# Mutating a nanobody against dihydroneopterin aldolase

The target, dihydroneopterin aldolase: MQIDIKNLTFETIIGILEEERYTPQKVVLHVKMDYDYRENSFINYADVASFLEAHMNEMRYGLLEDALNDLSKKLKTSYPQISKLTLKIVKPTILSNALVGVSHKTNYEKN

The starting nanobody, numbered sequentially along its chain: QVQLVESGGGLVQAGGSLRLSCAASGSIIDLDIWGWYRQAPGKQRELVAAIVGPDIGSYADSVKGRFTISRGNAKNTVYLQMNSLSVEDTAVYYCAANSPDDITPGEGAEEWRYWGQGTQVTVSS

The two are predicted to dock like this:
């Protein structure tokens, strides 16, 4: 089974700059999740989206990499049936001639 | 194989407008992040606009208020509307794009998987 959440958009505190610690920024998330489906192991994508937004707002992460690592661990803990997880966070801001973003891909399959 | 193709470049007088288009050909990959770069002679390539998803646009300070990036109705199509052009906007303009599955480096530059060949924009005074 696969969940694909595209363009999950919300404002949150993210980044290490002094201004970023107090000014909400838009972020855009993409989530792709493979999981082992069994009769009563369905994952509700709305619950995943709500969790990601709530947790980012609670944690007020600095580095995007730390956000990706922590969110991925917490998703796997909440949904042990996840076998592959791709999580991408983009800050749609042009900084130093670049669009800011990071991606994280984790394979939880044995082997 | 995905190939990005720009069009709409040309010669325009200062104060004028142009609309650039970029479309993906080949594979039916869903591209969710798009950027427009430009390179003037003797200068480094500059990211001037980017769009994430359907409508989240970002702009370099040099073009804010004059340029607008948007998604087209056709799949994998973006536009760059350029208004109030000046000679400093003369450059080759390139589109770039990524899919949702593309891996980017850490906090910093978005790494672009697909690039167009460029279209010339020349602004005369």
């Amino acid at each position: 089974m696969q969940i694909d959440i595209k363009n999950l958009t919300f404002e949150t505190i993210i980044g290490i700059l002094e201004e970023e610690r107090y000014t909400p920024q838009k972020v855009v998330l993409h989530v792709k999740m493979d999981y082992d489906y069994r009769e009563n192991s369905f994952i509700n994508y709305a619950d995943v989206a709500s969790f990601l937004e709530a947790h980012m707002n609670e944690m007020r992460y600095g580095l995007l990499e730390d956000a990706l690592n922590d969110l991925s661990k917490k998703l796997k803990t909440s949904y042990p049936q996840i076998s592959k997880l791709t999580l991408k966070i983009v800050k749609p801001t042009i900084l130093s001639n670049a669009l800011v973003g990071v991606s994280h891909k984790t394979n939880y399959e044995k082997n | 194989q995905v190939q990005l193709v720009e069009s709409g470049g040309g010669l325009v007088q200062a104060g004028g407008s142009l609309r650039l288009s970029c479309a993906a050909s080949g594979s039916i990959i869903d591209l969710d992040i798009w950027g427009w770069y430009r390179q003037a002679p003797g200068k480094q390539r500059e990211l001037v606009a980017a769009i994430v998803g359907p409508d989240i646009g970002s702009y370099a300070d040099s073009v804010k208020g004059r340029f607008t990036i948007s998604r087209g109705n056709a799949k994998n199509t973006v536009y760059l509307q350029m208004n109030s052009l000046s000679v400093e906007d003369t450059a080759v303009y390139y589109c770039a794009a990524n899919s949702p599955d593309d891996i980017t480096p850490g906090e910093g530059a978005e790494e672009w998987r697909y690039w167009g060949q460029g279209t010339q924009v020349t602004v005369s005074s």

Nothing here is measured: the structures and all effects on binding are a model's predictions.

## Trial 1: S58H/G108L

Q: The binder's Ser58, in CDR2, hydrogen-bonds to the backbone of target Pro92 and rests against Ile94. Its Gly108, in CDR3, grazes target Leu99, Val100 and Gly101. What do histidine and leucine do in their places?

A: The pair scores below the start, which remains the running best. The variant cannot be placed reliably on the target. Crowding is plausible, but neither mutation can be blamed individually.

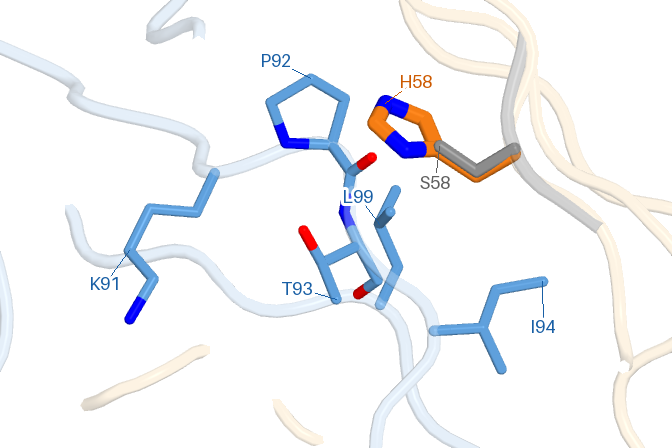
S58H, laid onto the earlier pose near target Pro92, Thr93 and Ile94, with the old side chain gray, the new one orange and target residues blue. Throughout, dashed lines are the polar contacts of just the one model drawn; the text counts only contacts that most of the models share.

## Trial 2: Y59M

Q: The binder's Tyr59, in CDR2, only brushes target Ile94. How does methionine compare?

A: It is predicted to diminish binding and is dropped. No dependable pose emerges, and so faint an original contact does not explain the loss.

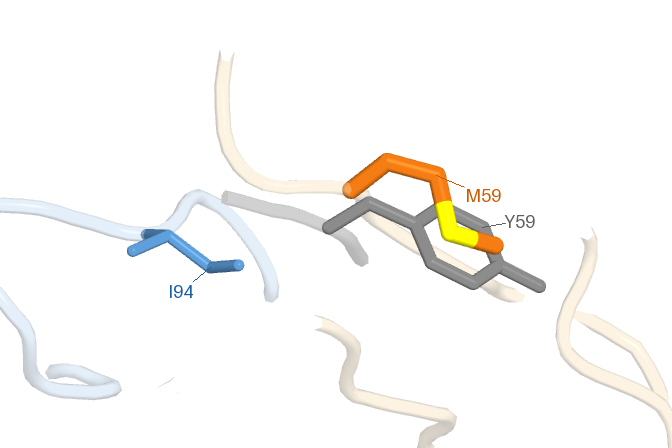
Y59M beside target Ile94.

## Trial 3: P100W

Q: In the binder's CDR3, Pro100 leans on target His30. What happens with the much larger tryptophan?

A: The mutation is predicted to be beneficial and gives the new running best. Trp100 lies against target Val28, Leu29, His30, Lys88 and Val90, hydrogen-bonds to Asn7, and bonds through its backbone to Lys88. Its broad ring system probably covers these strands well enough to outweigh a lost salt bridge between binder Glu110 and target Lys88.

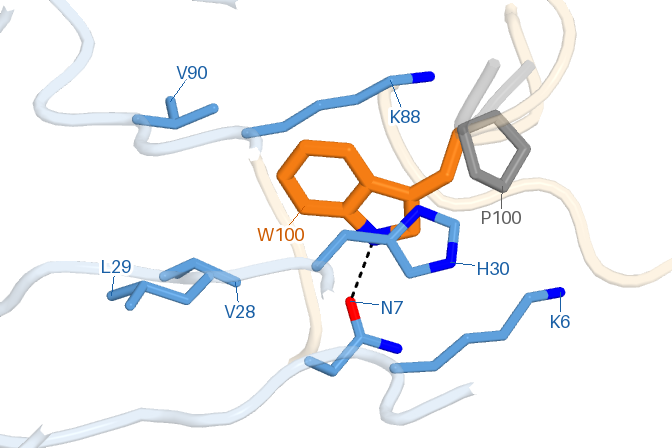
P100W among target Asn7, Val28, His30, Lys88 and Val90.

## Trial 4: D32F/I56M

Q: The binder's Asp32, in CDR1, forms a salt bridge with target Lys6. Its Ile56, in CDR2, contacts target Thr9, Lys26, Val28 and Pro92. How do phenylalanine and methionine fare?

A: They score far below the running best and are discarded, with no trustworthy pose. Phenylalanine cannot keep the salt bridge, and methionine may fit less snugly, but their effects cannot be separated.

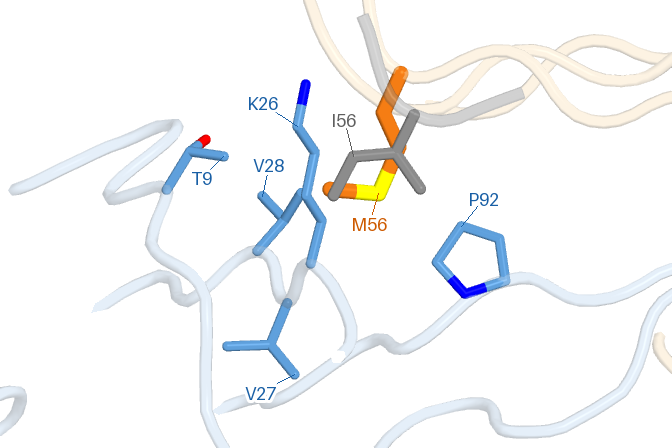
I56M with target Thr9, Lys26, Val28 and Pro92.

## Trial 5: D30G

Q: In the running best, Asp30 of CDR1 makes only glancing contact with target Lys6. What if its side chain is removed?

A: The change is predicted to be neutral and is not kept. Gly30 still skims target Lys6, while binder Val52 loses touch with target Pro92. The aspartate seems to contribute little.

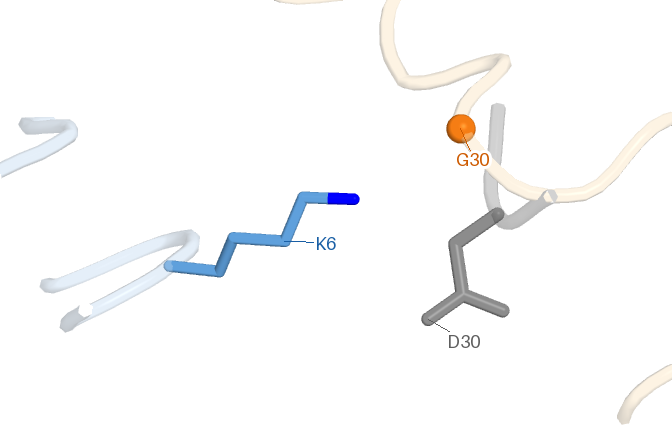
D30G near target Lys6.

## Trial 6: D30K

Q: What if the same binder Asp30, at the fringe of target Lys6, takes the opposite charge?

A: Lysine is predicted to be tolerated, scoring about level, so Asp30 stays. Lys30 holds no stable target contact, which may be why its charge matters little. Elsewhere, gains such as a hydrogen bond from binder Tyr37 to the backbone of target Asn97 accompany losses of nonpolar contact.

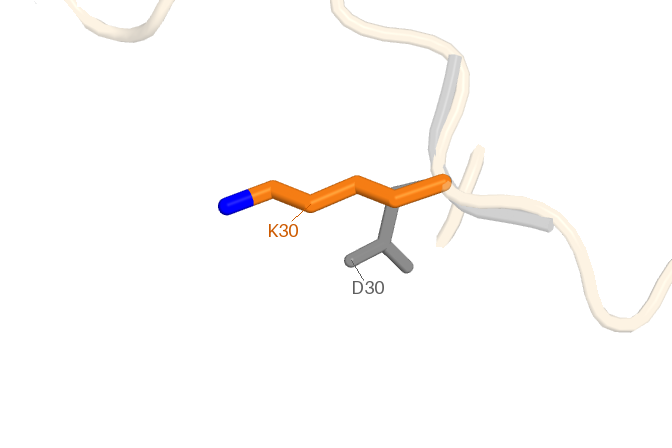
D30K, with the old binder laid onto the new pose and no target residue near enough to draw.

## Trial 7: S58R/P105Y

Q: The binder's Ser58 bonds to the backbone of target Pro92 and touches Ile94, while its Pro105, in CDR3, meets target His104. What comes of arginine and tyrosine here?

A: Together they are predicted to be severely damaging, and neither is kept. The model finds no convincing arrangement. Arginine might crowd the target loop, or losing proline might loosen CDR3.

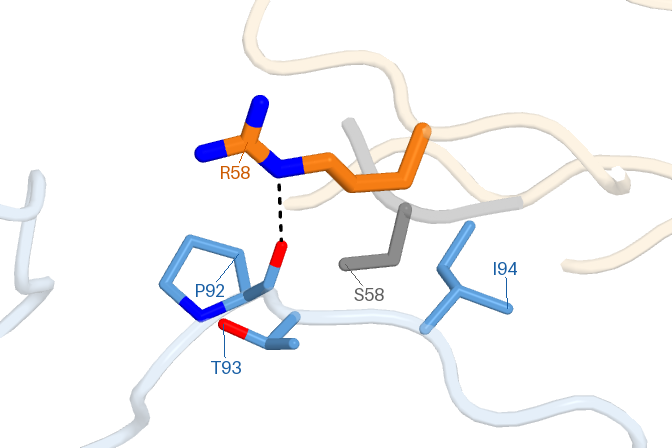
S58R beside target Pro92, Thr93 and Ile94.

## Trial 8: A50E

Q: The binder's Ala50, in CDR2, sits against target Leu99. How does glutamate do there?

A: It scores far below the running best, so alanine stays. The pose is uncertain, but a larger, charged side chain would probably have to shed water in a nonpolar patch with nothing to compensate.

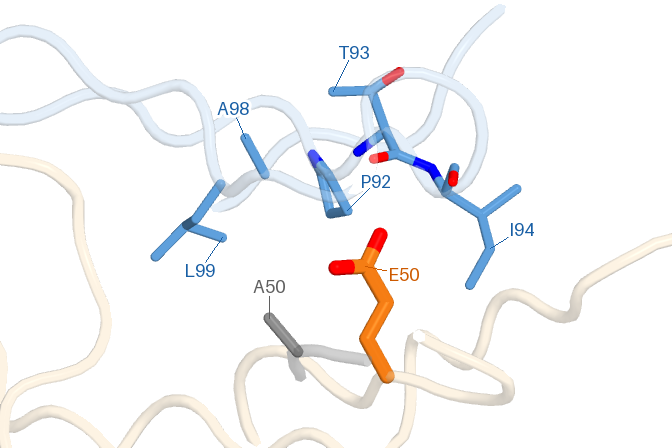
A50E near target Ile94, Ala98 and Leu99.

## Trial 9: V52I/E110L

Q: The binder's Val52, in CDR2, contacts target Val28, Val90 and Pro92. Its Glu110, in CDR3, now only grazes target Ala98 and Leu99. What do isoleucine and leucine change?

A: The pair is predicted to boost binding greatly and becomes the running best. Ile52 keeps valine's partners. Leu110 settles against target Val90, Leu99 and Gly101, with a backbone-to-backbone hydrogen bond to Leu99. The new contacts suggest better cover of a hydrophobic patch, though this trial alone cannot divide the credit.

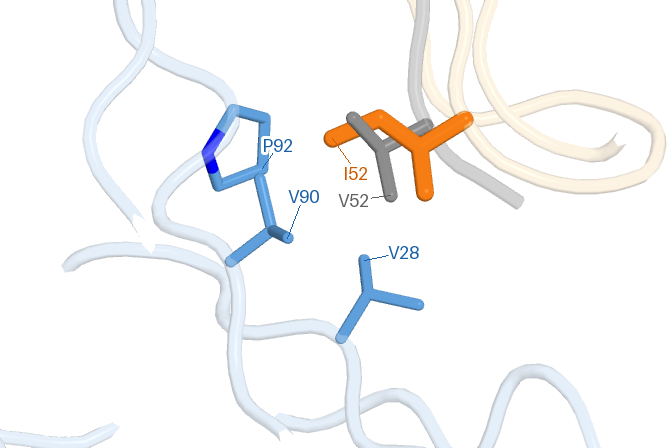
V52I with target Val28, Val90 and Pro92.

## Trial 10: W100F

Q: The binder's Trp100 spans target Val28, Leu29, His30, Lys88 and Val90 and hydrogen-bonds to Asn7. How does a smaller aromatic compare?

A: Phenylalanine is predicted to be strongly deleterious, and tryptophan stays. Phe100 keeps most partners but loses target Leu29 and Asn7, and the salt bridge from binder Asp32 to target Lys6 disappears. Tryptophan's reach and its ring NH, a hydrogen-bond donor, probably both matter.

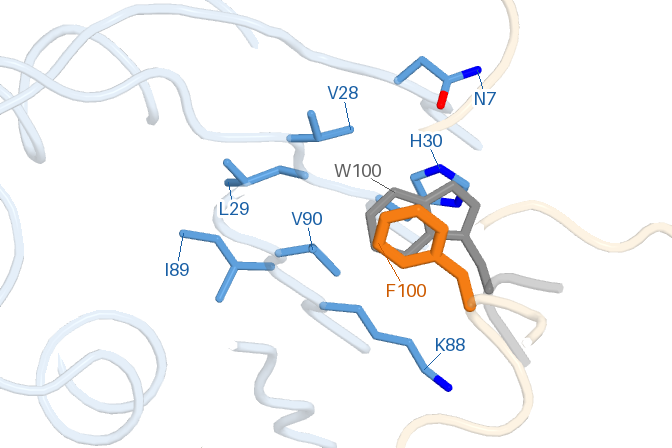
W100F among target Asn7, Val28, Leu29, His30 and Lys88.

## Trial 11: I52S

Q: The binder's Ile52 lies against target Val28, Val90 and Pro92. What does a small, polar serine do?

A: It scores below the running best and is set aside. Of those target partners, Ser52 retains only Val28, which binder Ile56 stops touching. Serine likely leaves this nonpolar surface poorly covered.

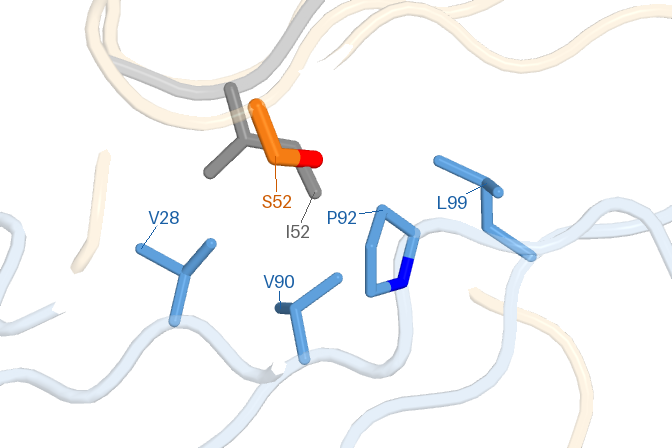
I52S with target Val28, Val90, Pro92 and Leu99.

## Trial 12: I103Q

Q: The binder's Ile103, in CDR3, hydrogen-bonds through its backbone to target Lys88. What follows from switching to glutamine?

A: Binding is predicted to diminish sharply, so isoleucine stays. Gln103 loses the bond and hardly reaches target Lys88, while binder Leu110 parts from target Gly101. A backbone bond can depend on its side chain: branched isoleucine may hold the loop in position.

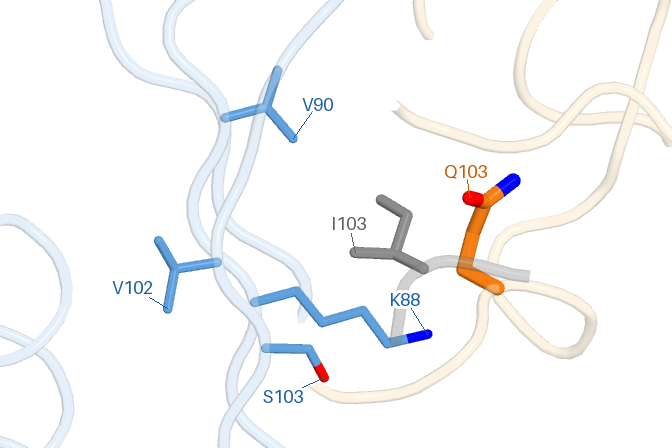
I103Q near target Lys88, Val90, Val102 and Ser103.

## Trial 13: G108S

Q: The binder's Gly108 now shares a backbone-to-backbone hydrogen bond with target Gly101. What happens when it gains a small side chain?

A: Serine is predicted to be neutral, leaving the running best unchanged. The bond persists, which suggests that the loop has room for it.

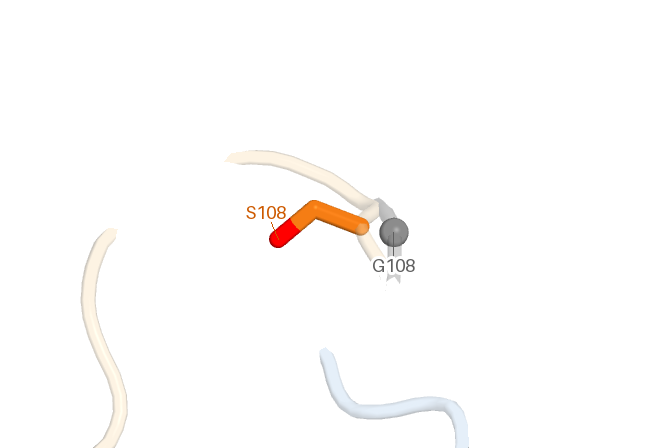
G108S, with no target residue close enough to draw.

## Trial 14: I33E

Q: The binder's Ile33, in CDR1, lightly brushes target Val90 and Leu99. How does glutamate fare?

A: It is predicted to be highly damaging and is rejected. Glu33 gains a salt bridge with target Lys88, but binder Trp100 loses its bond to target Asn7, and binder Ile56 leaves target Thr9 and Val28. Placing charge beside nonpolar residues probably costs more than the bridge returns.

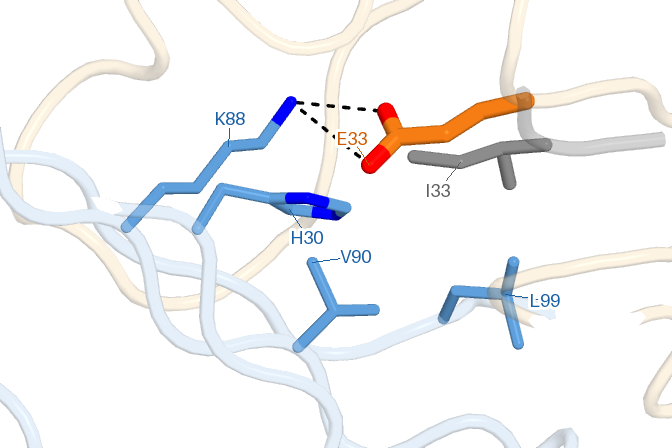
I33E with target His30, Lys88, Val90 and Leu99.

## Trial 15: G53L

Q: The binder's Gly53, in CDR2, is just within reach of target Asn7. What does leucine do here?

A: The variant scores below the running best, so glycine remains. Leu53 merely grazes target Asn7 and Val28. The contacts do not explain the drop; perhaps the loop needs glycine's flexibility.

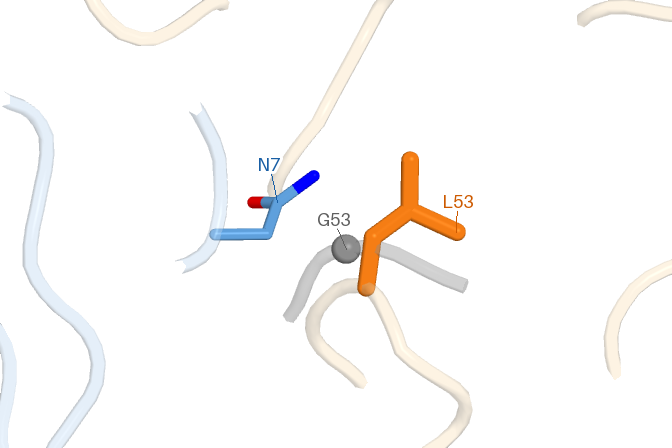
G53L beside target Asn7.

## Trial 16: I52V

Q: The binder's Ile52 touches target Val28, Val90 and Pro92. What if it returns to valine while binder Leu110 stays?

A: The reversal is predicted to be advantageous and gives the new running best. Val52 keeps target Val28 and Pro92. Binder Ile103 gains contact with target Val102, and binder Glu107 bonds to the backbone of target Leu64. Valine may let the binder seat better while still covering nonpolar surface. This design differs from that of trial 3 only by E110L, so that mutation earns the credit for trial 9.

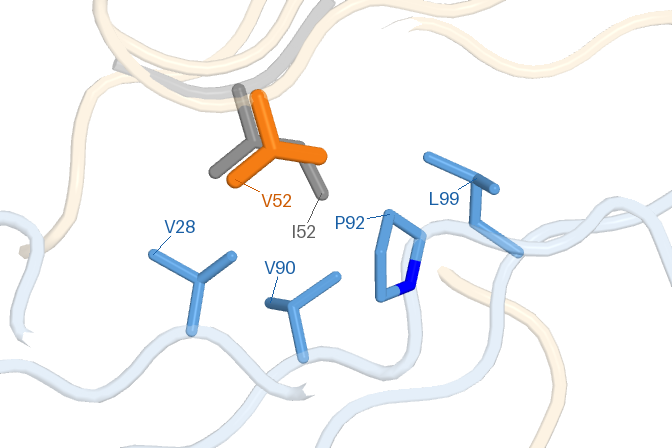
I52V with target Val28, Val90, Pro92 and Leu99.

## Trial 17: Y59L/I103K

Q: The binder's Tyr59 skims target Ile94, and its Ile103 touches target Val102 while bonding through its backbone to Lys88. What do leucine and lysine bring?

A: The pair is predicted to be deleterious and is not kept. Leu59 still skims target Ile94, but Lys103 loses both of isoleucine's interactions, and binder Glu107 lets go of target Leu64. Losing isoleucine may again unsettle CDR3, although Y59L could share the blame.

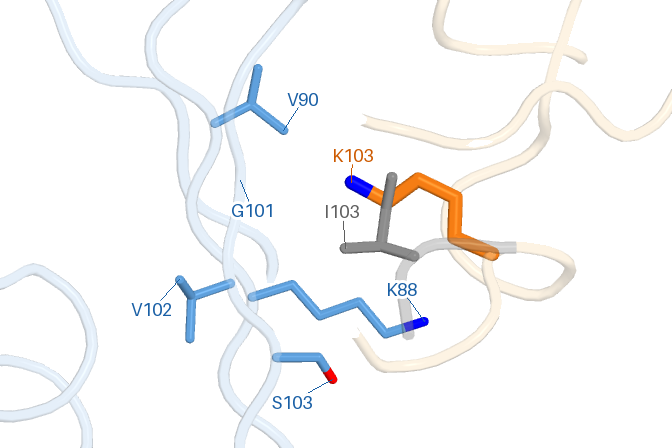
I103K near target Lys88, Val90 and Val102.

## Trial 18: A50S/S58N

Q: The binder's Ala50 rests against target Ile94 and Leu99. Its Ser58 bonds to the backbones of target Pro92 and Ile94 and touches Thr93. How do serine and asparagine compare?

A: They score far below the running best, which stands. Ser50 keeps only target Leu99, and Asn58 bonds to the backbones of target Pro92 and Leu95. The binder's framework residues Arg45 and Leu47 lose their backbone bonds to target Asn97. Either mutation might shift how this target loop sits against the binder.

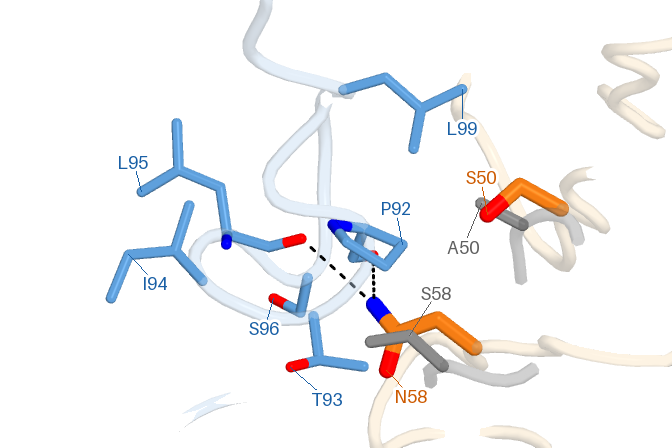
A50S/S58N with target Pro92, Thr93, Ile94, Leu95 and Leu99.

## The final design

The overall best, from trial 16, carries P100W/E110L. It scores far above the start, and its interface is predicted with confidence.

Its sequence: QVQLVESGGGLVQAGGSLRLSCAASGSIIDLDIWGWYRQAPGKQRELVAAIVGPDIGSYADSVKGRFTISRGNAKNTVYLQMNSLSVEDTAVYYCAANSWDDITPGEGALEWRYWGQGTQVTVSS

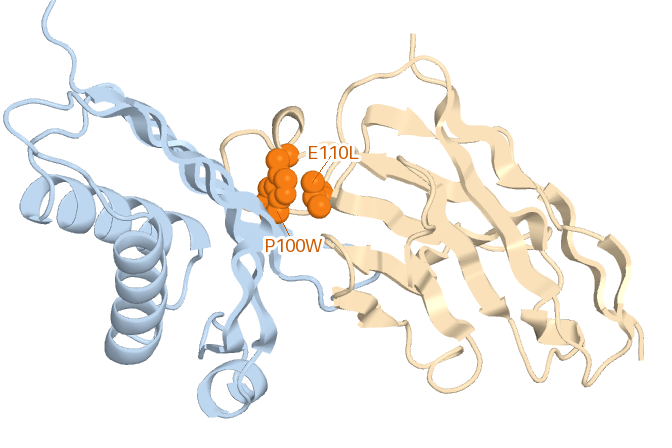
The final complex, with the target pale blue, the binder pale orange and the P100W/E110L side chains as orange spheres.

## What this target wants from a binder

The predictions favor hydrophobic cover of the target surface around Val28, Val90 and Leu99, led by CDR3. At binder position 100 they prefer tryptophan, which combines breadth with a hydrogen bond, and at 110 leucine over glutamate. Isoleucine is favored at 103, while binder Gly108 and Leu110 pair with the target backbone.

In CDR2, the predictions favor compact residues: Ala50, Gly53, and Val52 over isoleucine or serine. Binder Ser58 and framework Arg45 and Leu47 hold the target loop from Pro92 to Asn97, binder Ile56 covers target Val28, and binder Asp32 pairs with target Lys6. None of these is tested alone, so their individual worth is less certain.

The changes predicted to be worth avoiding are glutamate at binder position 33 or 50, a smaller ring at 100, a polar side chain at 103, leucine at 53 and methionine at 59. Glycine or lysine at 30 and serine at 108 are predicted to be tolerated, without gain.